Nanobody substitutions against a phage protein

How can a binder grip a small, acid-rich surface? Burying a charged group costs water contacts that must be replaced, while hydrophobic groups need partners of fitting shape. Here a nanobody faces that problem on a phage protein. All structures and changes in binding are computed, not measured.

Target: MTEKLGVLLVDVPEPKRFYYMYVMDIEIGGKTVYTTDESDDREDVIDDAYKCIQEEAKKYPQFRWVALEELE

Starting nanobody: QVQLVESGGGLVQPGGSLRLSCAASGSISRYFSKGWYRQAPGKQRELVAHINIKGKGFYADSVKGRFTISRDNAKNTVYLQMNSLKPEDTAVYYCNEWGLLFEPDSGDPGELTDSWGQGTQVTVSS

Here is the predicted structure of the unmutated complex.
């Protein structure tokens, strides 16, 4: 059974007005670094968020993993 | 993190335009989302516009169609173009940057960056 891919979402205290805050991977000086970005659009999350299986998400308990097919 | 310095405020007639700039002193600033907030006397600070790392802008309803946020990552600067200004736009405008930045597998979850400038006054009056 192939494990599902999902994204890592961030639940932060307001006053942010975005519906989604999510983890992305970016490159700084030839090194992969994780950052967060924000959007009101689900398609931005699908296109840009870091994708991982749920088992990997256990490394980052501060984030909420959501399967791509369940992203609202 | 770095200092954020706003500029471009001033006095303008109703219907006029201003362009605000917010310069960051460090290149890491390009990896954070940024926004403009405003505070009028006796009111709470409110979001005006926000721009994500990918360059997509989001706006308060009260400014949609009149204000445009943009960013120039080469200059570590975010802009707010304000057109069709009204007296109700009078406020101190603050630049903000926000986000997390961390290395994978470092064991460090990173800290939330939430940095603010000192503000620039915008006054819309005849």
């Amino acid at each position: 059974m192939t494990e599902k891919l999902g994204v890592l979402l961030v639940d932060v205290p307001e006053p942010k007005r975005f519906y989604y805050m999510y983890v992305m991977d970016i490159e700084i000086g030839g090194k992969t670094v994780y950052t967060t970005d924000e959007s009101d659009d689900r398609e931005d999350v699908i296109d840009d968020a870091y994708k991982c299986i749920q088992e990997e998400a256990k490394k980052y308990p501060q984030f909420r993993w959501v399967a791509l097919e369940e992203l609202e | 993190q770095v200092q954020l310095v706003e500029s471009g405020g001033g006095l303008v007639q109703p219907g006029g335009s201003l362009r605000l700039s917010c310069a960051a002193s460090g290149s890491i600033s390009r990896y954070f989302s940024k926004g403009w907030y405003r505070q009028a006397p006796g009111k709470q600070r409110e979001l005006v516009a926000h721009i994500n790392i990918k360059g997509k802008g989001f706006y308060a309803d009260s400014v949609k169609g009149r204000f445009t946020i943009s960013r120039d990552n080469a200059k570590n600067t975010v802009y707010l173009q304000m057109n069709s200004l009204k007296p109700e736009d009078t406020a101190v405008y603050y630049c903000n940057e926000w986000g997390l930045l961390f290395e994978p597998d470092s064991g460090d979850p990173g800290e939330l960056t939430d940095s603010w400038g000192q503000g620039t006054q915008v006054t819309v009056s005849s």

Numbering runs sequentially along each chain, not by an antibody scheme. Substitutions are always in the nanobody, whose binding loops are CDR1, CDR2 and CDR3. Each mutant is made from, and compared with, the working design, the best so far.

Would I53N in CDR2 strengthen the grip on the target? Result: No, predicted binding stays roughly level. Ile53 lies against target Met24, Thr35 and Asp37. Asparagine keeps only Asp37 of these but hydrogen bonds to the target's Thr36 backbone, apparently an even trade. Ile53 stays.

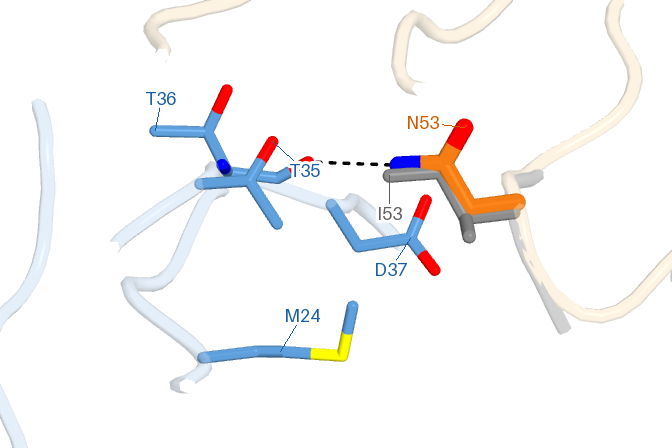
I53N near target Met24, Thr35, Thr36 and Asp37, with the old side chain gray, the new one orange and target residues blue. Dashes in these pictures mark polar contacts in a single prediction; the description keeps to bonds found in a majority of the models.

How should the mutant with Y31V in CDR1 and E103D in CDR3 rank? Result: Level in predicted binding, so neither is kept. Valine preserves tyrosine's contacts with target Ile26 and Ile28, suggesting the ring is dispensable. The shorter Asp103 loses the salt bridge to target Lys31, with no evident net cost.

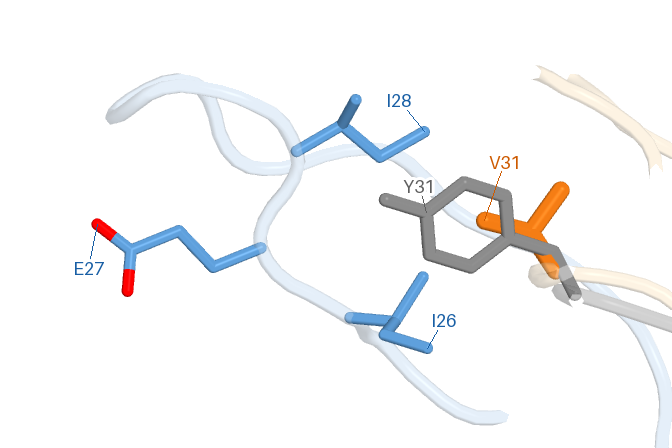
Y31V beside target Ile26, Glu27 and Ile28.

Evaluate the effect of F32I in CDR1 with I53T on affinity. Result: Predicted affinity increases, and both are carried forward. Thr53 gives up target Met24 and Thr35 but adds a hydrogen bond to Asp37, a natural partner for a hydroxyl. Neither residue at nanobody position 32 makes steady contact, though the credit cannot be divided.

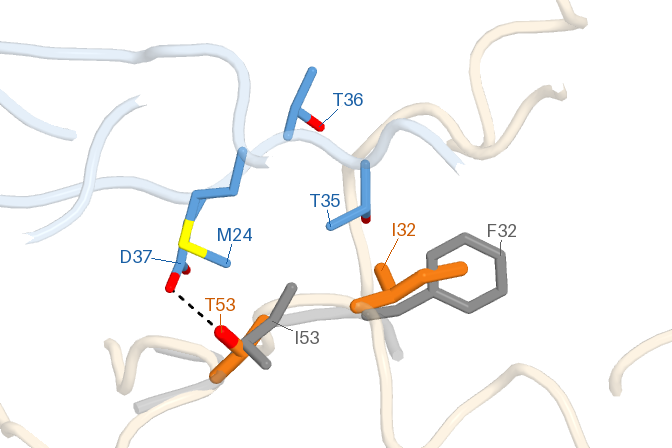
I53T and F32I, with target Met24, Thr35, Thr36 and Asp37.

Would the nanobody bind better or worse after Y31R with L100N in CDR3? Result: Far worse, by prediction, and no reliable bound arrangement emerges. In the working design, Tyr31 meets target Ile26 and Ile28, and Leu100 meets Thr36 and Phe63. Polar replacements plausibly suit these largely hydrophobic partners poorly, but either could be responsible.

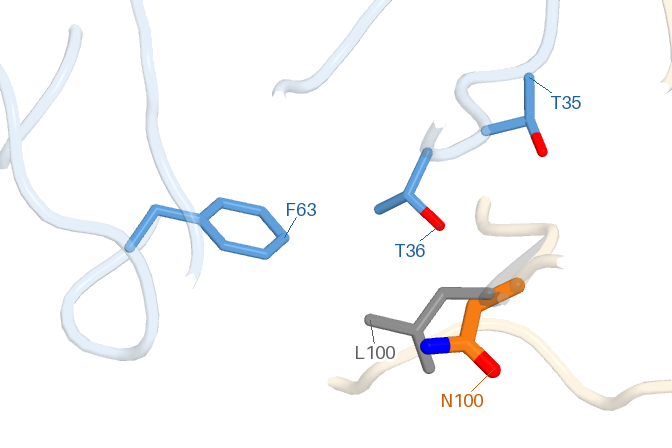
L100N with target Thr35, Thr36 and Phe63.

True or false: with W98L in CDR3, the nanobody binds less well. Result: False; it is expected to bind about as well. Tryptophan touches target Pro13 and Met21, while leucine retains just Met21, so the large ring seems to add little. The substitution is not kept.

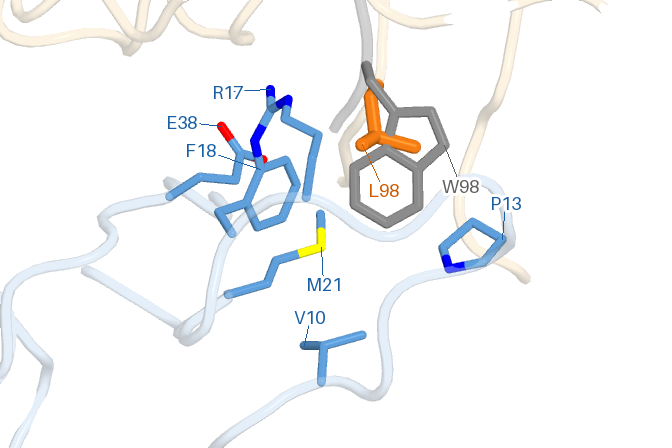
W98L among target Pro13, Arg17, Met21 and Glu38.

Is the mutant with G35D in CDR1 and F58L in CDR2 a worse binder? Result: Yes, it is predicted to be worse. Asp35 gains a salt bridge to target Arg17, and position 58 exchanges target Ser39 and Asp40 for Phe18. Nanobody Ser33 loses touch with target Glu38, but the contacts do not clearly explain the decline.

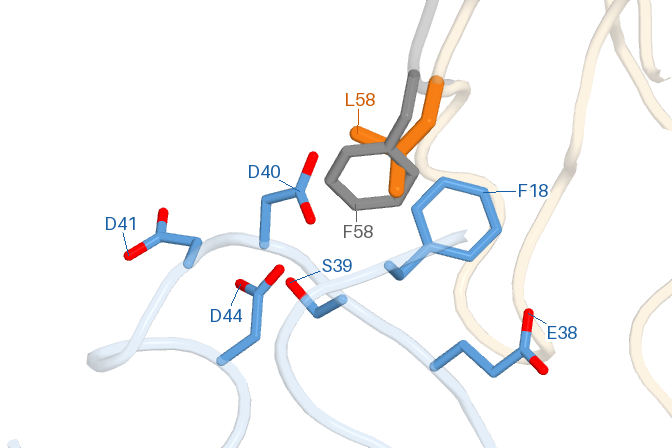
F58L near target Phe18, Ser39 and Asp40.

Would W98R tighten the grip? Result: Yes, predicted binding strengthens, and Arg98 joins the working design. It leaves target Pro13 and Met21, lies along Val12 and Arg17, and forms a salt bridge with Glu38. That pairing, unavailable to tryptophan or leucine, probably outweighs the nearby positive charge of Arg17.

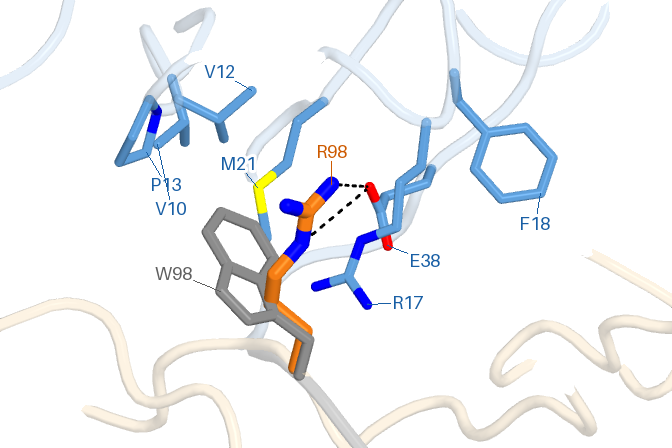
W98R among target Val12, Arg17, Met21 and Glu38.

Where should the CDR3 mutant with N96Y and L100F rank? Result: Below the working design in predicted binding. Tyr96 loses asparagine's hydrogen bond to target Arg17, while Phe100 still reaches target Phe63 and bonds to the strand at Thr36. The lost bond is a plausible cause, though it is not isolated.

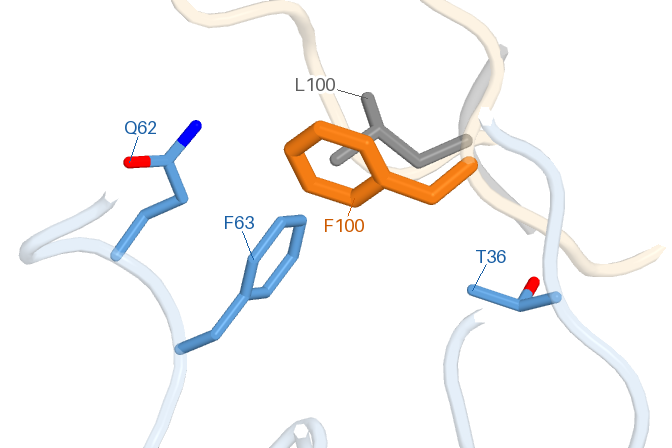
L100F near target Thr36, Gln62 and Phe63.

Evaluate the effect of Y31F with F102N in CDR3. Result: Computed affinity decreases. Phe31 reproduces tyrosine's contacts. Asn102 keeps the backbone pairing with target Tyr34 but loses the ring's packing against Tyr34, Tyr60 and Phe63, which makes it the likelier culprit.

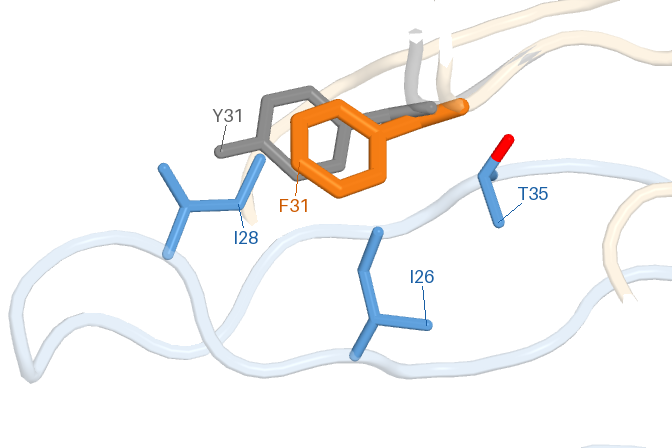
Y31F beside target Ile26, Ile28 and Thr35.

Is binding better or worse after I32R? Result: Worse, the prediction suggests. Ile32 only grazes target Thr35, and arginine finds no lasting partner. Nanobody Arg98 also leaves target Val12, so the effect may be indirect.

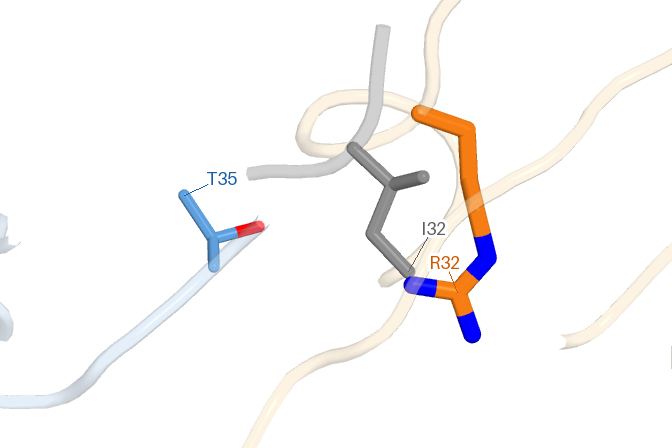
I32R near target Thr35.

True or false: I28D in CDR1 with F58K weakens binding. Result: False; predicted binding improves, and both are kept. Lys58 trades contacts with target Phe18 and Ser39 for salt bridges to Asp41 and Asp44. Nanobody Lys56 reaches target Asp48, while His50 and Asn52 take over hydrogen bonding to target Asp37 from Thr53. Nanobody position 28 makes no steady contact either way, so charge matching in CDR2 is the likelier explanation.

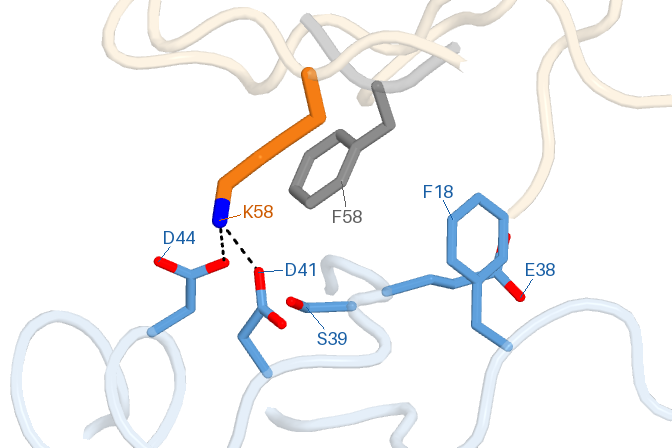
F58K near target Phe18, Ser39, Asp41 and Asp44.

Is the T53G mutant a poorer binder? Result: No, it is predicted to be better, and Gly53 is retained. By now Thr53 only brushes the target. Without that side chain, nanobody Asn52 meets target Met24, and Lys54 reaches target Ile26 and the Asp25 backbone, although Lys58 loses target Asp41. Glycine probably lets the loop settle closer.

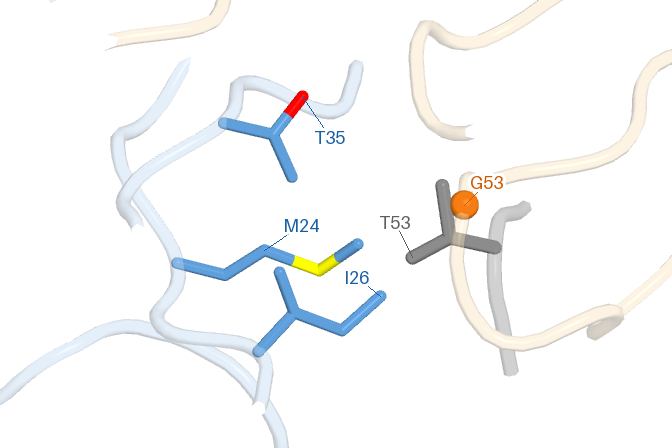
T53G near target Met24, Ile26 and Thr35.

Would N96W with L100T strengthen the hold? Result: No, the modelled grip weakens. Trp96 forfeits the hydrogen bond to target Arg17. Thr100 preserves the backbone bonds but loses leucine's packing against target Thr36 and Phe63. Either loss could matter.

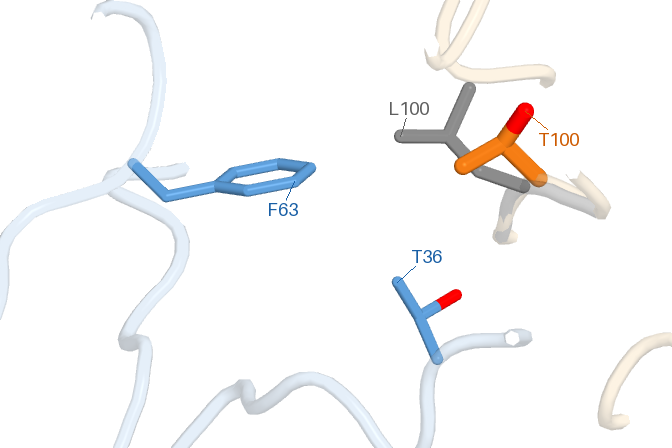
L100T near target Thr36 and Phe63.

How should the F102Y mutant rank? Result: Level with the working design in predicted binding. Tyrosine keeps the backbone pairing and the contacts with target Tyr34, Tyr60 and Phe63. Its hydroxyl seems to add nothing, and Phe102 stays.

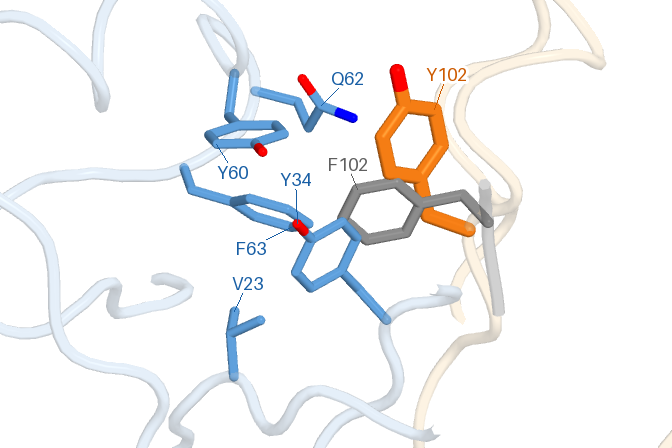
F102Y among target Tyr34, Tyr60 and Phe63.

Evaluate the effect of G99H in CDR3. Result: Predicted affinity falls sharply. Gly99 sits close to target Met21 and Thr36. Histidine gains no firm contact, while nanobody Tyr31 and Ser33 lose their hydrogen bonds to target Thr35 and Thr36. The added bulk may push the partners apart.

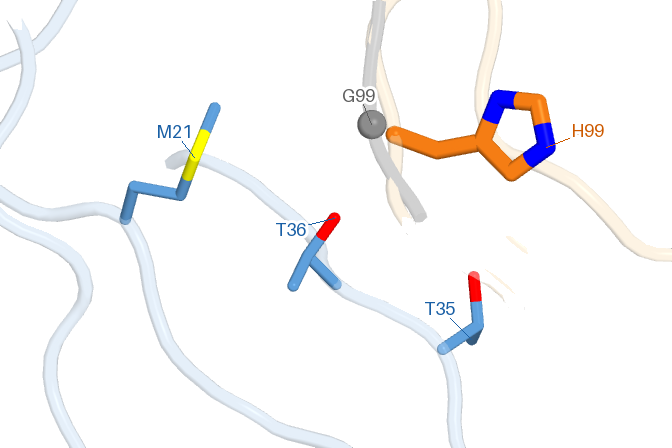
G99H near target Met21, Thr35 and Thr36.

Would binding be better or worse after G99R? Result: Much worse, by prediction. Arginine also only skims the target strand, and the same hydrogen bonds vanish. A new salt bridge from nanobody Lys54 to target Asp48 does not compensate, again suggesting a lack of room at position 99.

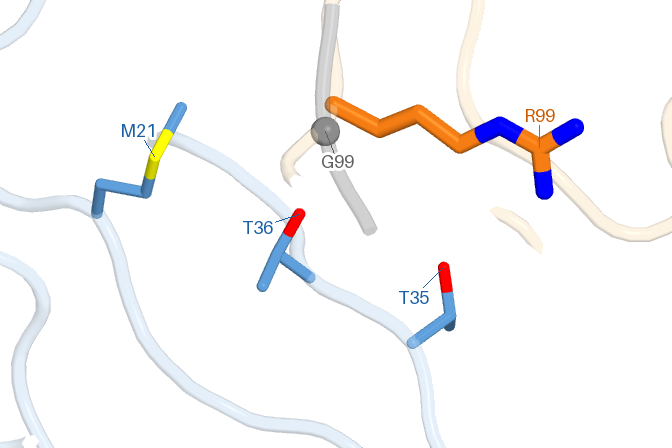
G99R near target Met21, Thr35 and Thr36.

True or false: with K58Y and R98E, the nanobody no longer binds as well. Result: True, it is expected to bind less well. Tyr58 loses lysine's links to target Asp44 and the Glu38 backbone. Glu98 pairs with target Arg17 but now faces the like charge of Glu38. Both substitutions remove positive charge near acids, so both may contribute.

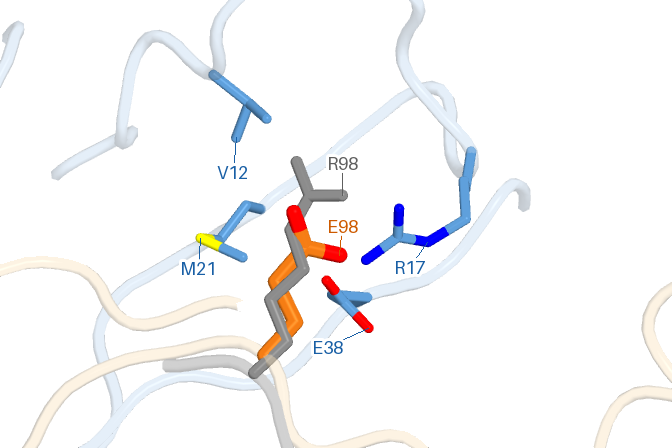
R98E among target Val12, Arg17, Met21 and Glu38.

Is the mutant with K56E in CDR2 and F102L a worse binder? Result: Yes, far worse in the prediction. Glu56 replaces salt bridges to target Asp44 and Asp48 with a like charge beside Asp48. Leu102 still touches target Tyr34 but loses the backbone pairing, along with Tyr60 and Phe63. Their shares of the damage cannot be separated.

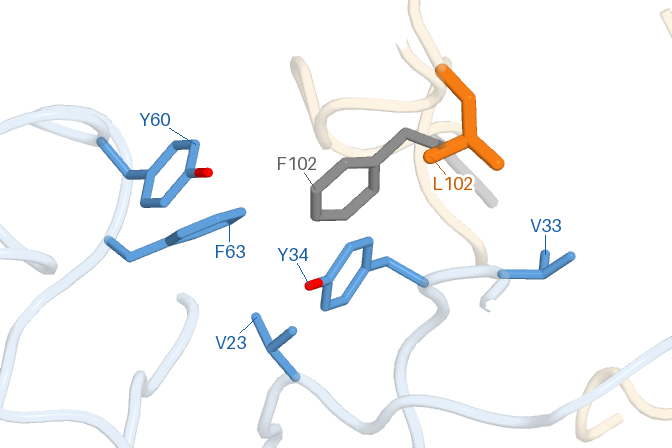
F102L near target Tyr34, Tyr60 and Phe63.

The best design overall carries I28D, F32I, I53G (by way of threonine), F58K and W98R, and is predicted to bind far better than the starting nanobody.

Final nanobody: QVQLVESGGGLVQPGGSLRLSCAASGSDSRYISKGWYRQAPGKQRELVAHINGKGKGKYADSVKGRFTISRDNAKNTVYLQMNSLKPEDTAVYYCNERGLLFEPDSGDPGELTDSWGQGTQVTVSS

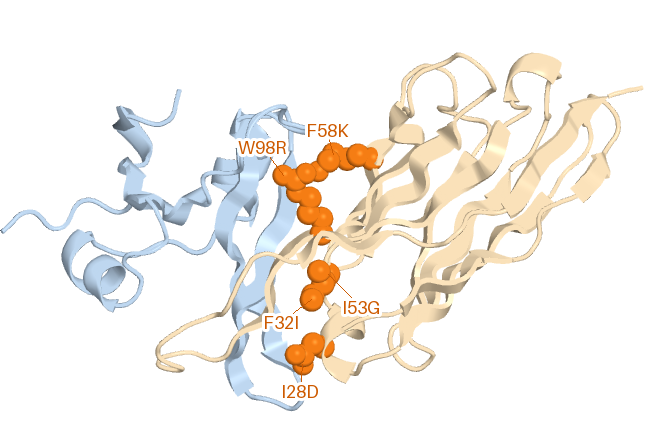
The final complex, with the target pale blue, the nanobody pale orange and side chains that differ from the start as orange spheres.

What does this target want? The predictions favor a CDR3 whose backbone pairs with the target strand at Tyr34 to Thr36, with leucine at nanobody position 100 and an aromatic ring at 102 against the patch around target Phe63. Nanobody position 31 suits a hydrophobic side chain facing target Ile26 and Ile28, and Asn96 supplies a hydrogen bond to target Arg17. Positive charge is favored where it meets an acid: Arg98 at target Glu38, and Lys56 and Lys58 at the helix bearing Asp44 and Asp48. Glycine is preferred at nanobody position 99 and, with the final CDR2, at 53.

The predictions argue most clearly against bulk at nanobody position 99, and also against arginine at 32. On the less certain evidence of paired substitutions, they disfavor acids at 56 or 98, large rings at 96, replacing Leu100, and losing the ring at 102.